Side-chain replacements in a nanobody directed at a Lactococcus DUF3892 domain-containing protein

Target sequence: MANYQITHIRVSDNNATSTEKITHVKILANDPAYTVNDIIGLIQQGHQFFYTTTPYQTTKSFIEVATSSLGNKYIRTKANYTTRDNLLSLPRF

Starting nanobody (VHH) sequence: QVQLVETGGGLVQPGGSLRLSCTASGFTFSKQIMTWYRQAPGKQRELVAVIDNSGSYTNYTDSVRGRFTISRDNTKNMVYLQMNSLKPEDTAVYYCNVLILGSWGQGTQVTVSS

Predicted starting complex, target first:
């Protein structure tokens, strides 16, 4: 089981306040963007994805698959105690 | 040292088929997610297909879905791309890639022309 670091996100709405708006991600040391559906599929097969929000923060924040009220799957941070997901703080592309 | 060698490209007529192969060495192939990319003249590389380490998860860009099939053989350290119903817009250099390592081969040319 490999751990993959997400470094950048693409959102459908630049003013997004929900991770439901994430459409693509980039993974560390890699050029290509991956769709959120690719990431969801890989998580459901047991692969793990994480991020860090600042260069001096060494704590990994792990990603889980969630289902919206409309039944759409998306990604979000596990064990989030805030109303805003820190995943949305990642650099955009 | 990571090495990826693509083979199987060539000239084919529209509607034809090709099978690309990628031979991998220098890493633990059975633990890695593998991808195929392509680059047409004057365009950026685009993702074509992805396959996870076991082969249980595969996915494709919309323009090739239903026509291309990615597969792997972990005993031979190989990943494949079966390309059917080829179209002129599939003309490109095709590359395999190791997701987490970001390594590229030299590519194999596919040309679809009448």
């Amino acid at each position: 089981m490999a751990n993959y670091q997400i470094t950048h996100i693409r959102v459908s709405d630049n003013n997004a306040t929900s991770t439901e708006k994430i459409t693509h991600v980039k993974i560390l040391a890699n050029d290509p963007a991956y769709t959120v559906n690719d990431i969801i599929g890989l998580i459901q097969q047991g692969h793990q994805f994480f991020y860090t929000t600042t260069p001096y923060q060494t704590t990994k924040s792990f990603i889980e698959v969630a289902t919206s009220s409309l039944g759409n799957k998306y990604i979000r941070t596990k064990a989030n105690y805030t109303t805003r997901d820190n995943l949305l703080s990642l650099p955009r592309f | 040292q990571v090495q990826l060698v693509e083979t199987g490209g060539g000239l084919v007529q529209p509607g034809g088929s090709l099978r690309l192969s990628c031979t991998a060495s220098g890493f633990t192939f059975s633990k890695q997610i593998m991808t195929w990319y392509r680059q047409a003249p004057g365009k950026q590389r685009e993702l074509v297909a992805v396959i996870d380490n076991s082969g249980s998860y595969t996915n494709y860009t919309d323009s090739v879905r239903g026509r291309f099939t990615i597969s792997r053989d972990n005993t031979k350290n190989m990943v494949y791309l079966q390309m059917n119903s080829l179209k002129p817009e599939d003309t490109a250099v095709y590359y395999c890639n190791v997701l987490i390592l970001g390594s590229w081969g030299q590519g194999t040319q596919v040309t679809v022309s009448s």

The site on the target comprised helical residues N37, D38, G41, L42 and Q45, strand residues N3, Y4 and F49, and loop residues A2, I27, L28, D31, P32, A33, Y34 and H47. Numbering is sequential along each chain and follows no antibody scheme. All structures and binding outcomes were computed, and none was measured. Each variant was built on, and compared with, the best design to that point, termed the working design.

Variant 1. In terms of binding the target, N97K in CDR3 was predicted to make the binder superior to the starting design. The starting nanobody had no reliable modelled placement, whereas the variant docked with K97 in a salt bridge to target D31. Lysine offers reach and a positive charge that asparagine lacks, which probably anchored it to this acidic loop residue. N97K was carried forward.

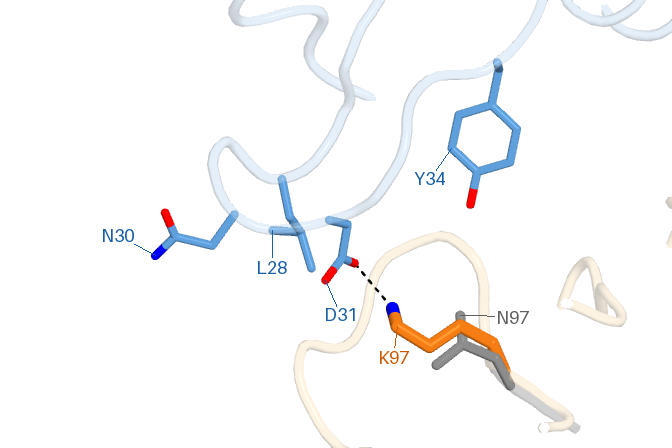
N97K beside target L28, N30, D31 and Y34, with the old side chain gray, the new one orange and target residues blue, as in all close-ups. These views use one predicted model apiece and draw its polar contacts as dashes; the text counts only contacts that most of the models share.

Variant 2. Binding-wise, the variant with N53D in CDR2 and I100N in CDR3 was predicted to be improved. Binder residue 53 only grazed target H47 in either form, and residue 100 lay against target Y4 in both. Binder V50 gained contact with target Y34, but the contacts did not show which replacement helped. Both entered the working design.

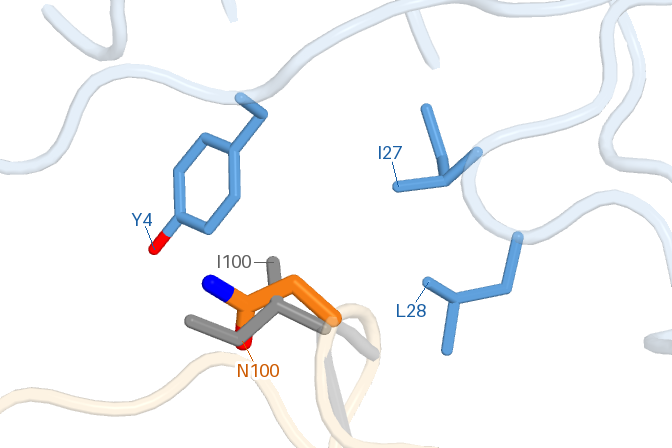
I100N with target Y4, I27 and L28.

Variant 3. Following D52R in CDR2 and L99Q in CDR3, the modelled complex was far less stable. Binder D52 had hydrogen-bonded to target H47, and L99 had rested against target Y4, I27 and Y34; the variant could not be placed reliably. Either the charge reversal or a polar amide in a hydrophobic patch could have been responsible. Neither was kept.

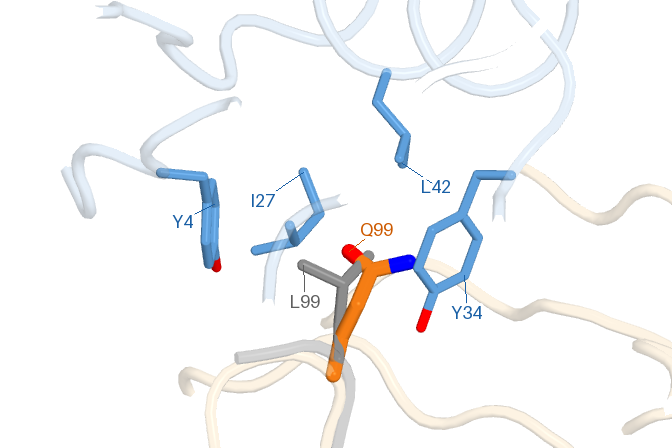
L99Q overlaid on the earlier pose, with target Y4, I27, Y34 and L42.

Variant 4. For the binder carrying Q32M in CDR1 and Y57I in CDR2, predicted association was strongly disfavored relative to the working design. Binder Q32 had only brushed target Y4, whereas Y57 had hydrogen-bonded to D38 and covered G41 and L42 on the target helix. No dependable pose remained. Losing the tyrosine was the likelier cause, although this pair did not isolate it, and both replacements were dropped.

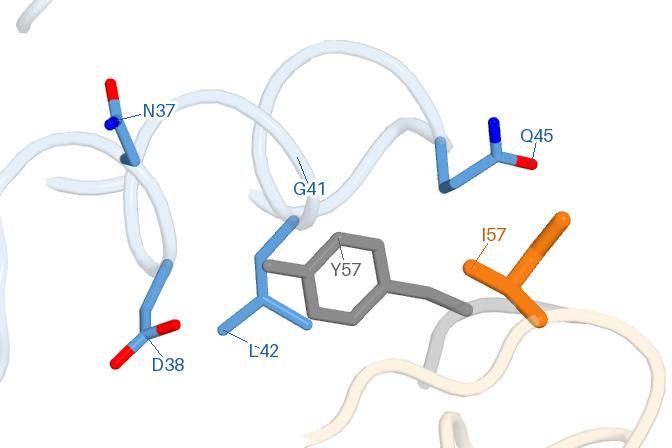
Y57I with target N37, D38, G41, L42 and Q45.

Variant 5. The Y57L change in CDR2 seemed to hurt predicted binding severely. Leucine retained hydrophobic character but had neither a hydroxyl for target D38 nor a flat ring to lay over target G41, and the docking became uncertain. Hydrophobicity alone was apparently insufficient, and Y57 stayed.

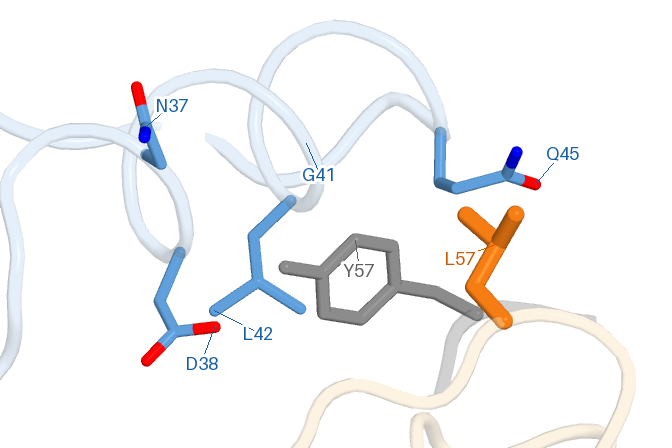
Y57L overlaid on the earlier pose, with target D38, G41 and L42.

Variant 6. For the Y57S variant, again in CDR2, predicted binding deteriorated sharply. No well-defined complex emerged. Serine kept a hydroxyl, but was probably too short to reach target D38 or cover G41 and L42. With variant 5, this suggested that the position needed ring and hydroxyl together, and serine was rejected.

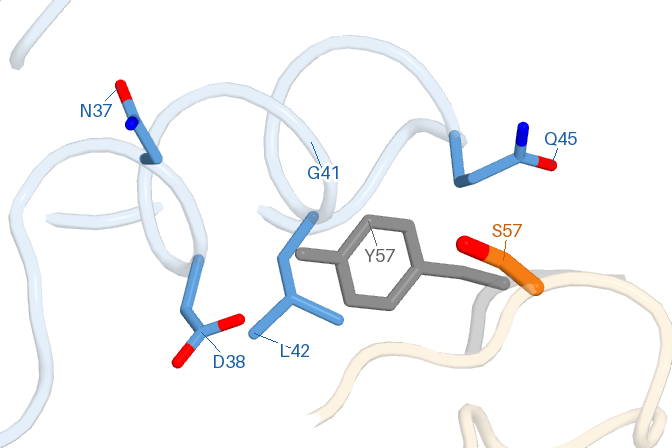
Y57S overlaid on the earlier pose, with target D38, G41 and L42.

Variant 7. In terms of binding the target, D52Y in CDR2 was expected to make the binder far inferior to the working design. The aspartate had lain against target H47 and hydrogen-bonded to it, and the tyrosine variant found no convincing placement. A large neutral ring may have crowded a space suited to a small hydrogen-bond acceptor. D52 was retained.

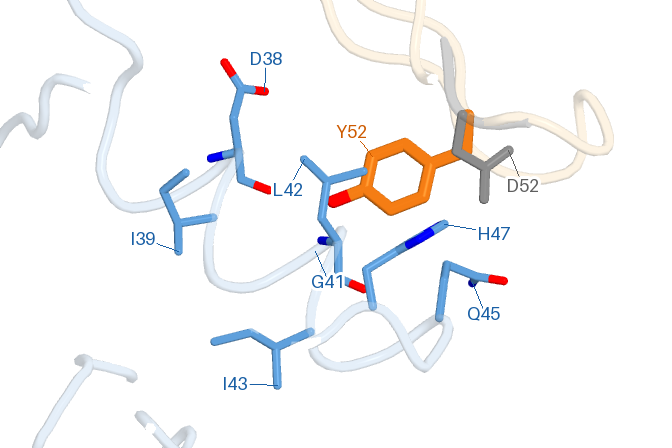
D52Y overlaid on the earlier pose, with target L42, Q45 and H47.

Variant 8. Binding-wise, the D52E variant, also in CDR2, was computed to be greatly impaired. Glutamate preserved the charge and added only a methylene, yet the pose was no longer reliable. The bond to target H47 therefore seemed to depend on the short reach of aspartate as well as its chemistry. The replacement was discarded.

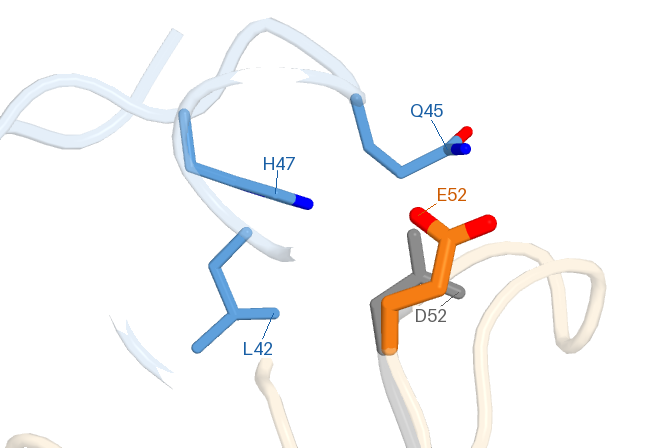
D52E overlaid on the earlier pose, with target L42, Q45 and H47.

Variant 9. Following T35K in CDR1 and Y57R in CDR2, the predicted complex was much less stable. Binder T35 had contacted target Y34, and Y57 the target helix; the variant lacked a trustworthy pose. Arginine could in principle pair with target D38, but it removed the aromatic ring, while lysine may have been too long beside Y34. The effects were inseparable, and neither replacement was kept.

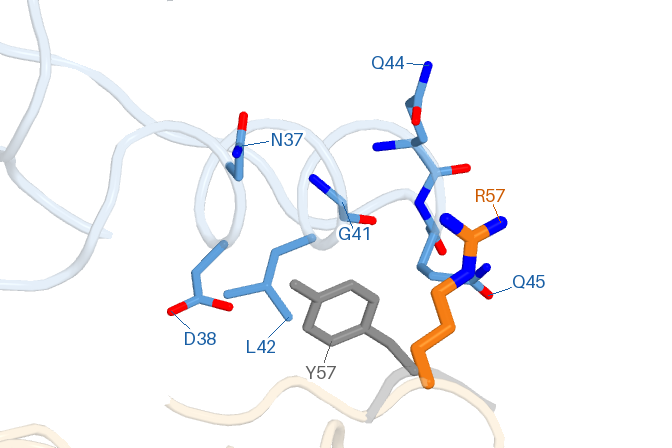
Y57R overlaid on the earlier pose, with target D38, G41 and L42.

Variant 10. For the binder carrying K97N in CDR3, modelled association was heavily disfavored relative to the working design. This reversion removed the charge that had paired with target D31, and the placement became uncertain, as at the start. D53 and N100 evidently did not compensate, so K97 remained.

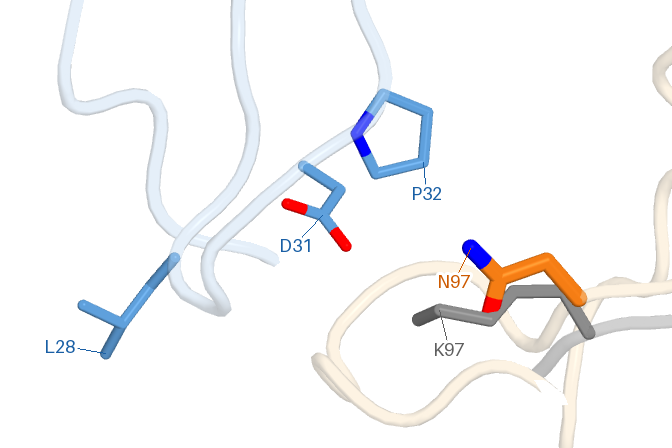
K97N with target L28, D31 and P32.

Variant 11. The I33W change in CDR1 seemed to hurt greatly in the prediction. The isoleucine had nestled among target Y4, L42 and H47, and the tryptophan variant did not dock convincingly. The rigid indole was probably too large for that space. I33 was retained.

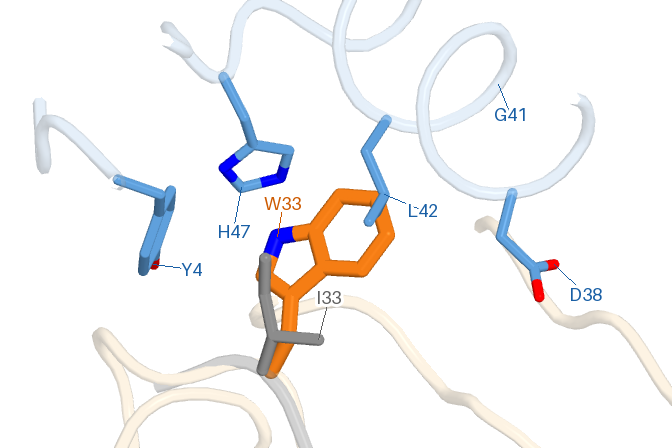
I33W overlaid on the earlier pose, with target Y4, L42 and H47.

Variant 12. For the variant with K97N and N100G, both in CDR3, predicted binding deteriorated. Binder residue 97 exchanged its salt bridge to target D31 for a hydrogen bond to target N30. Residue 100 left target Y4 and bonded to N30 through its backbone, while binder framework R45 paired with D31. The decline was smaller than with K97N alone, perhaps because glycine allowed this alternative arrangement. The pair was not adopted.

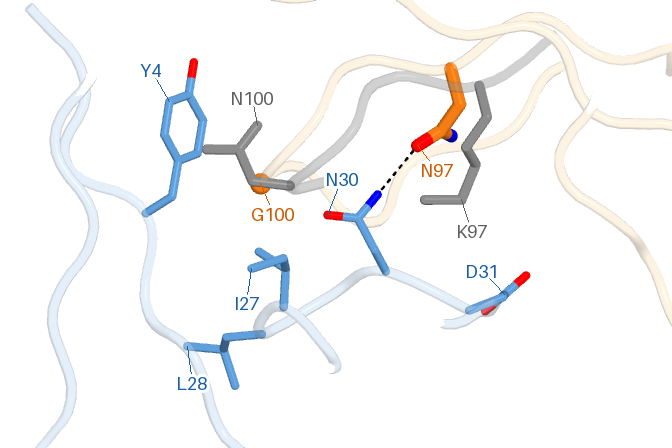
N100G and K97N with target Y4, N30 and D31.

Variant 13. In terms of binding the target, V50T and Y57E, both in CDR2, were predicted to make the binder far inferior to the working design. No reliable complex was obtained. Threonine added polarity where valine had met target Y34, and glutamate put a negative charge where tyrosine had bonded to acidic target D38. Repulsion was plausible, although losing Y57 had been costly without it. Both were rejected.

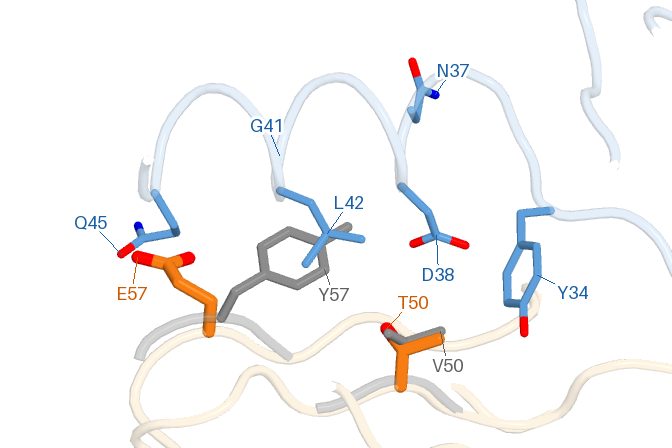
Y57E and V50T overlaid on the earlier pose, with target Y34, D38, G41 and L42.

Variant 14. Binding-wise, the variant with K97N and L101I in CDR3 was predicted to be severely impaired. Binder N97 merely skimmed target D31, without a salt bridge. Residue 101 stayed peripheral, shifting from target L28 and D31 to A29 and D31. Binder I33 gained a backbone hydrogen bond to target Y4, which apparently could not make up for the missing lysine. The working design was unchanged.

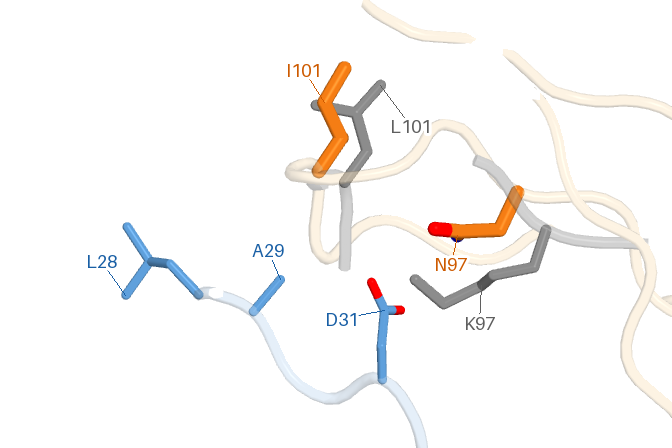
K97N and L101I with target L28, A29 and D31.

Variant 15. Following V50H in CDR2, the computed complex was less stable. Valine had touched target Y34, whereas histidine lay against target D38. Binder T35 also lost contact with Y34, and binder Y57 lost its hydrogen bond to D38. The larger polar ring thus appeared to disturb its neighbors, and V50 was kept.

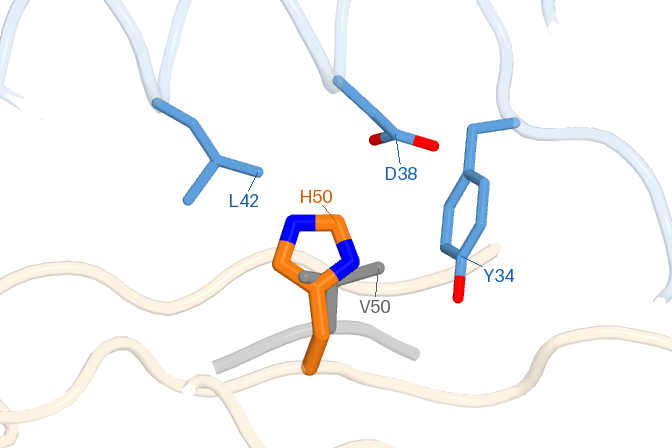
V50H with target Y34, D38 and L42.

Variant 16. For the binder carrying L99M in CDR3, predicted association was favored over the working design. Methionine preserved the contacts of leucine with target Y4, I27 and Y34 and also reached target F49, while binder D53 settled against target H47. The longer, unbranched side chain probably filled this aromatic-rich pocket more completely. L99M was carried forward.

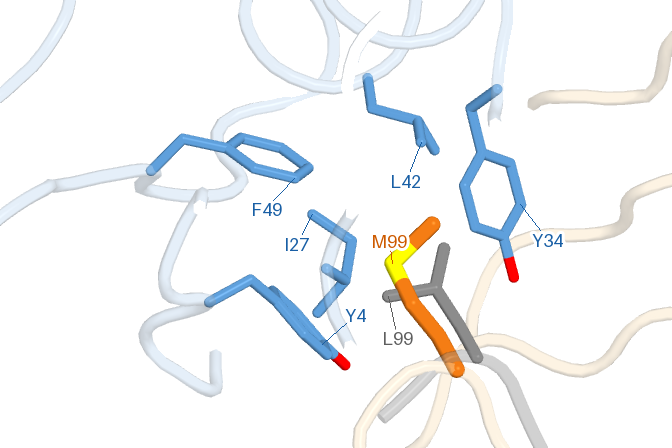
L99M with target Y4, I27, Y34, L42 and F49.

Variant 17. The S56Q change in CDR2 seemed to do essentially nothing to predicted binding. Both side chains made only glancing contact with target Q45, consistent with a position at the rim. Binder W104 gained contact with target P32, while binder D53 and N59 lost their packing against target H47 and D38, respectively. The replacement was not retained.

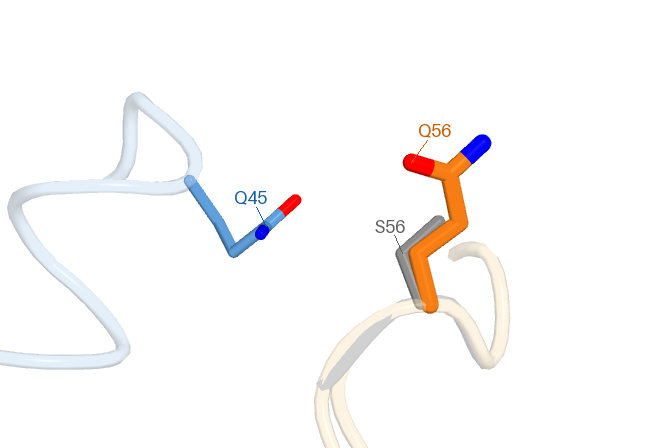
S56Q with target Q45.

Variant 18. For the L101G variant in CDR3, predicted binding persisted about unchanged. Leucine had scarcely met target L28, glycine lightly touched L28 and D31, and binder W104 gained contact with target P32. The leucine side chain apparently contributed little, but removing it brought no advantage, so it stayed.

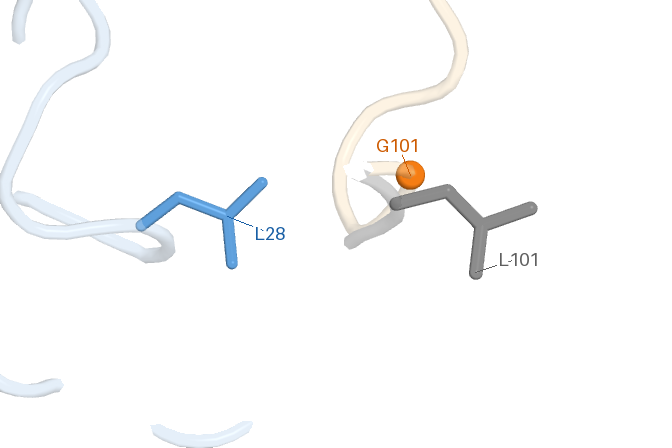
L101G with target L28.

The best design overall was variant 16, carrying N53D, N97K, L99M and I100N. It was predicted to bind far better than the starting nanobody, although confidence in its modelled interface was only moderate.

Final sequence: QVQLVETGGGLVQPGGSLRLSCTASGFTFSKQIMTWYRQAPGKQRELVAVIDDSGSYTNYTDSVRGRFTISRDNTKNMVYLQMNSLKPEDTAVYYCKVMNLGSWGQGTQVTVSS

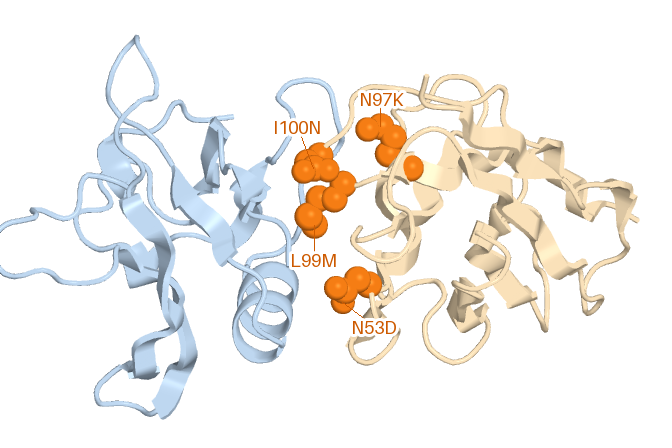
The whole final complex, with the target pale blue, the binder pale orange and side chains that differ from the start as orange spheres.

Against this target, the predictions favored a binder with a long cationic side chain, K97, facing target D31, and a flexible hydrophobic one, M99, among target Y4, I27, Y34 and F49. They favored tyrosine at binder position 57, with its ring over target G41 and L42 and its hydroxyl at D38, and a short aspartate at position 52 for target H47. Compact side chains suited binder positions 33 and 50, which faced the target's Y4, L42 and H47 cluster and Y34, respectively. Binder T35, N59 and N100 and framework Y37 and L47 added supporting contacts whose individual worth was less certain, while positions 56 and 101 tolerated the single replacements tried. The predictions argued against removing the charge at 97, replacing Y57, lengthening D52 even slightly, or introducing bulky rings at 33 and 50.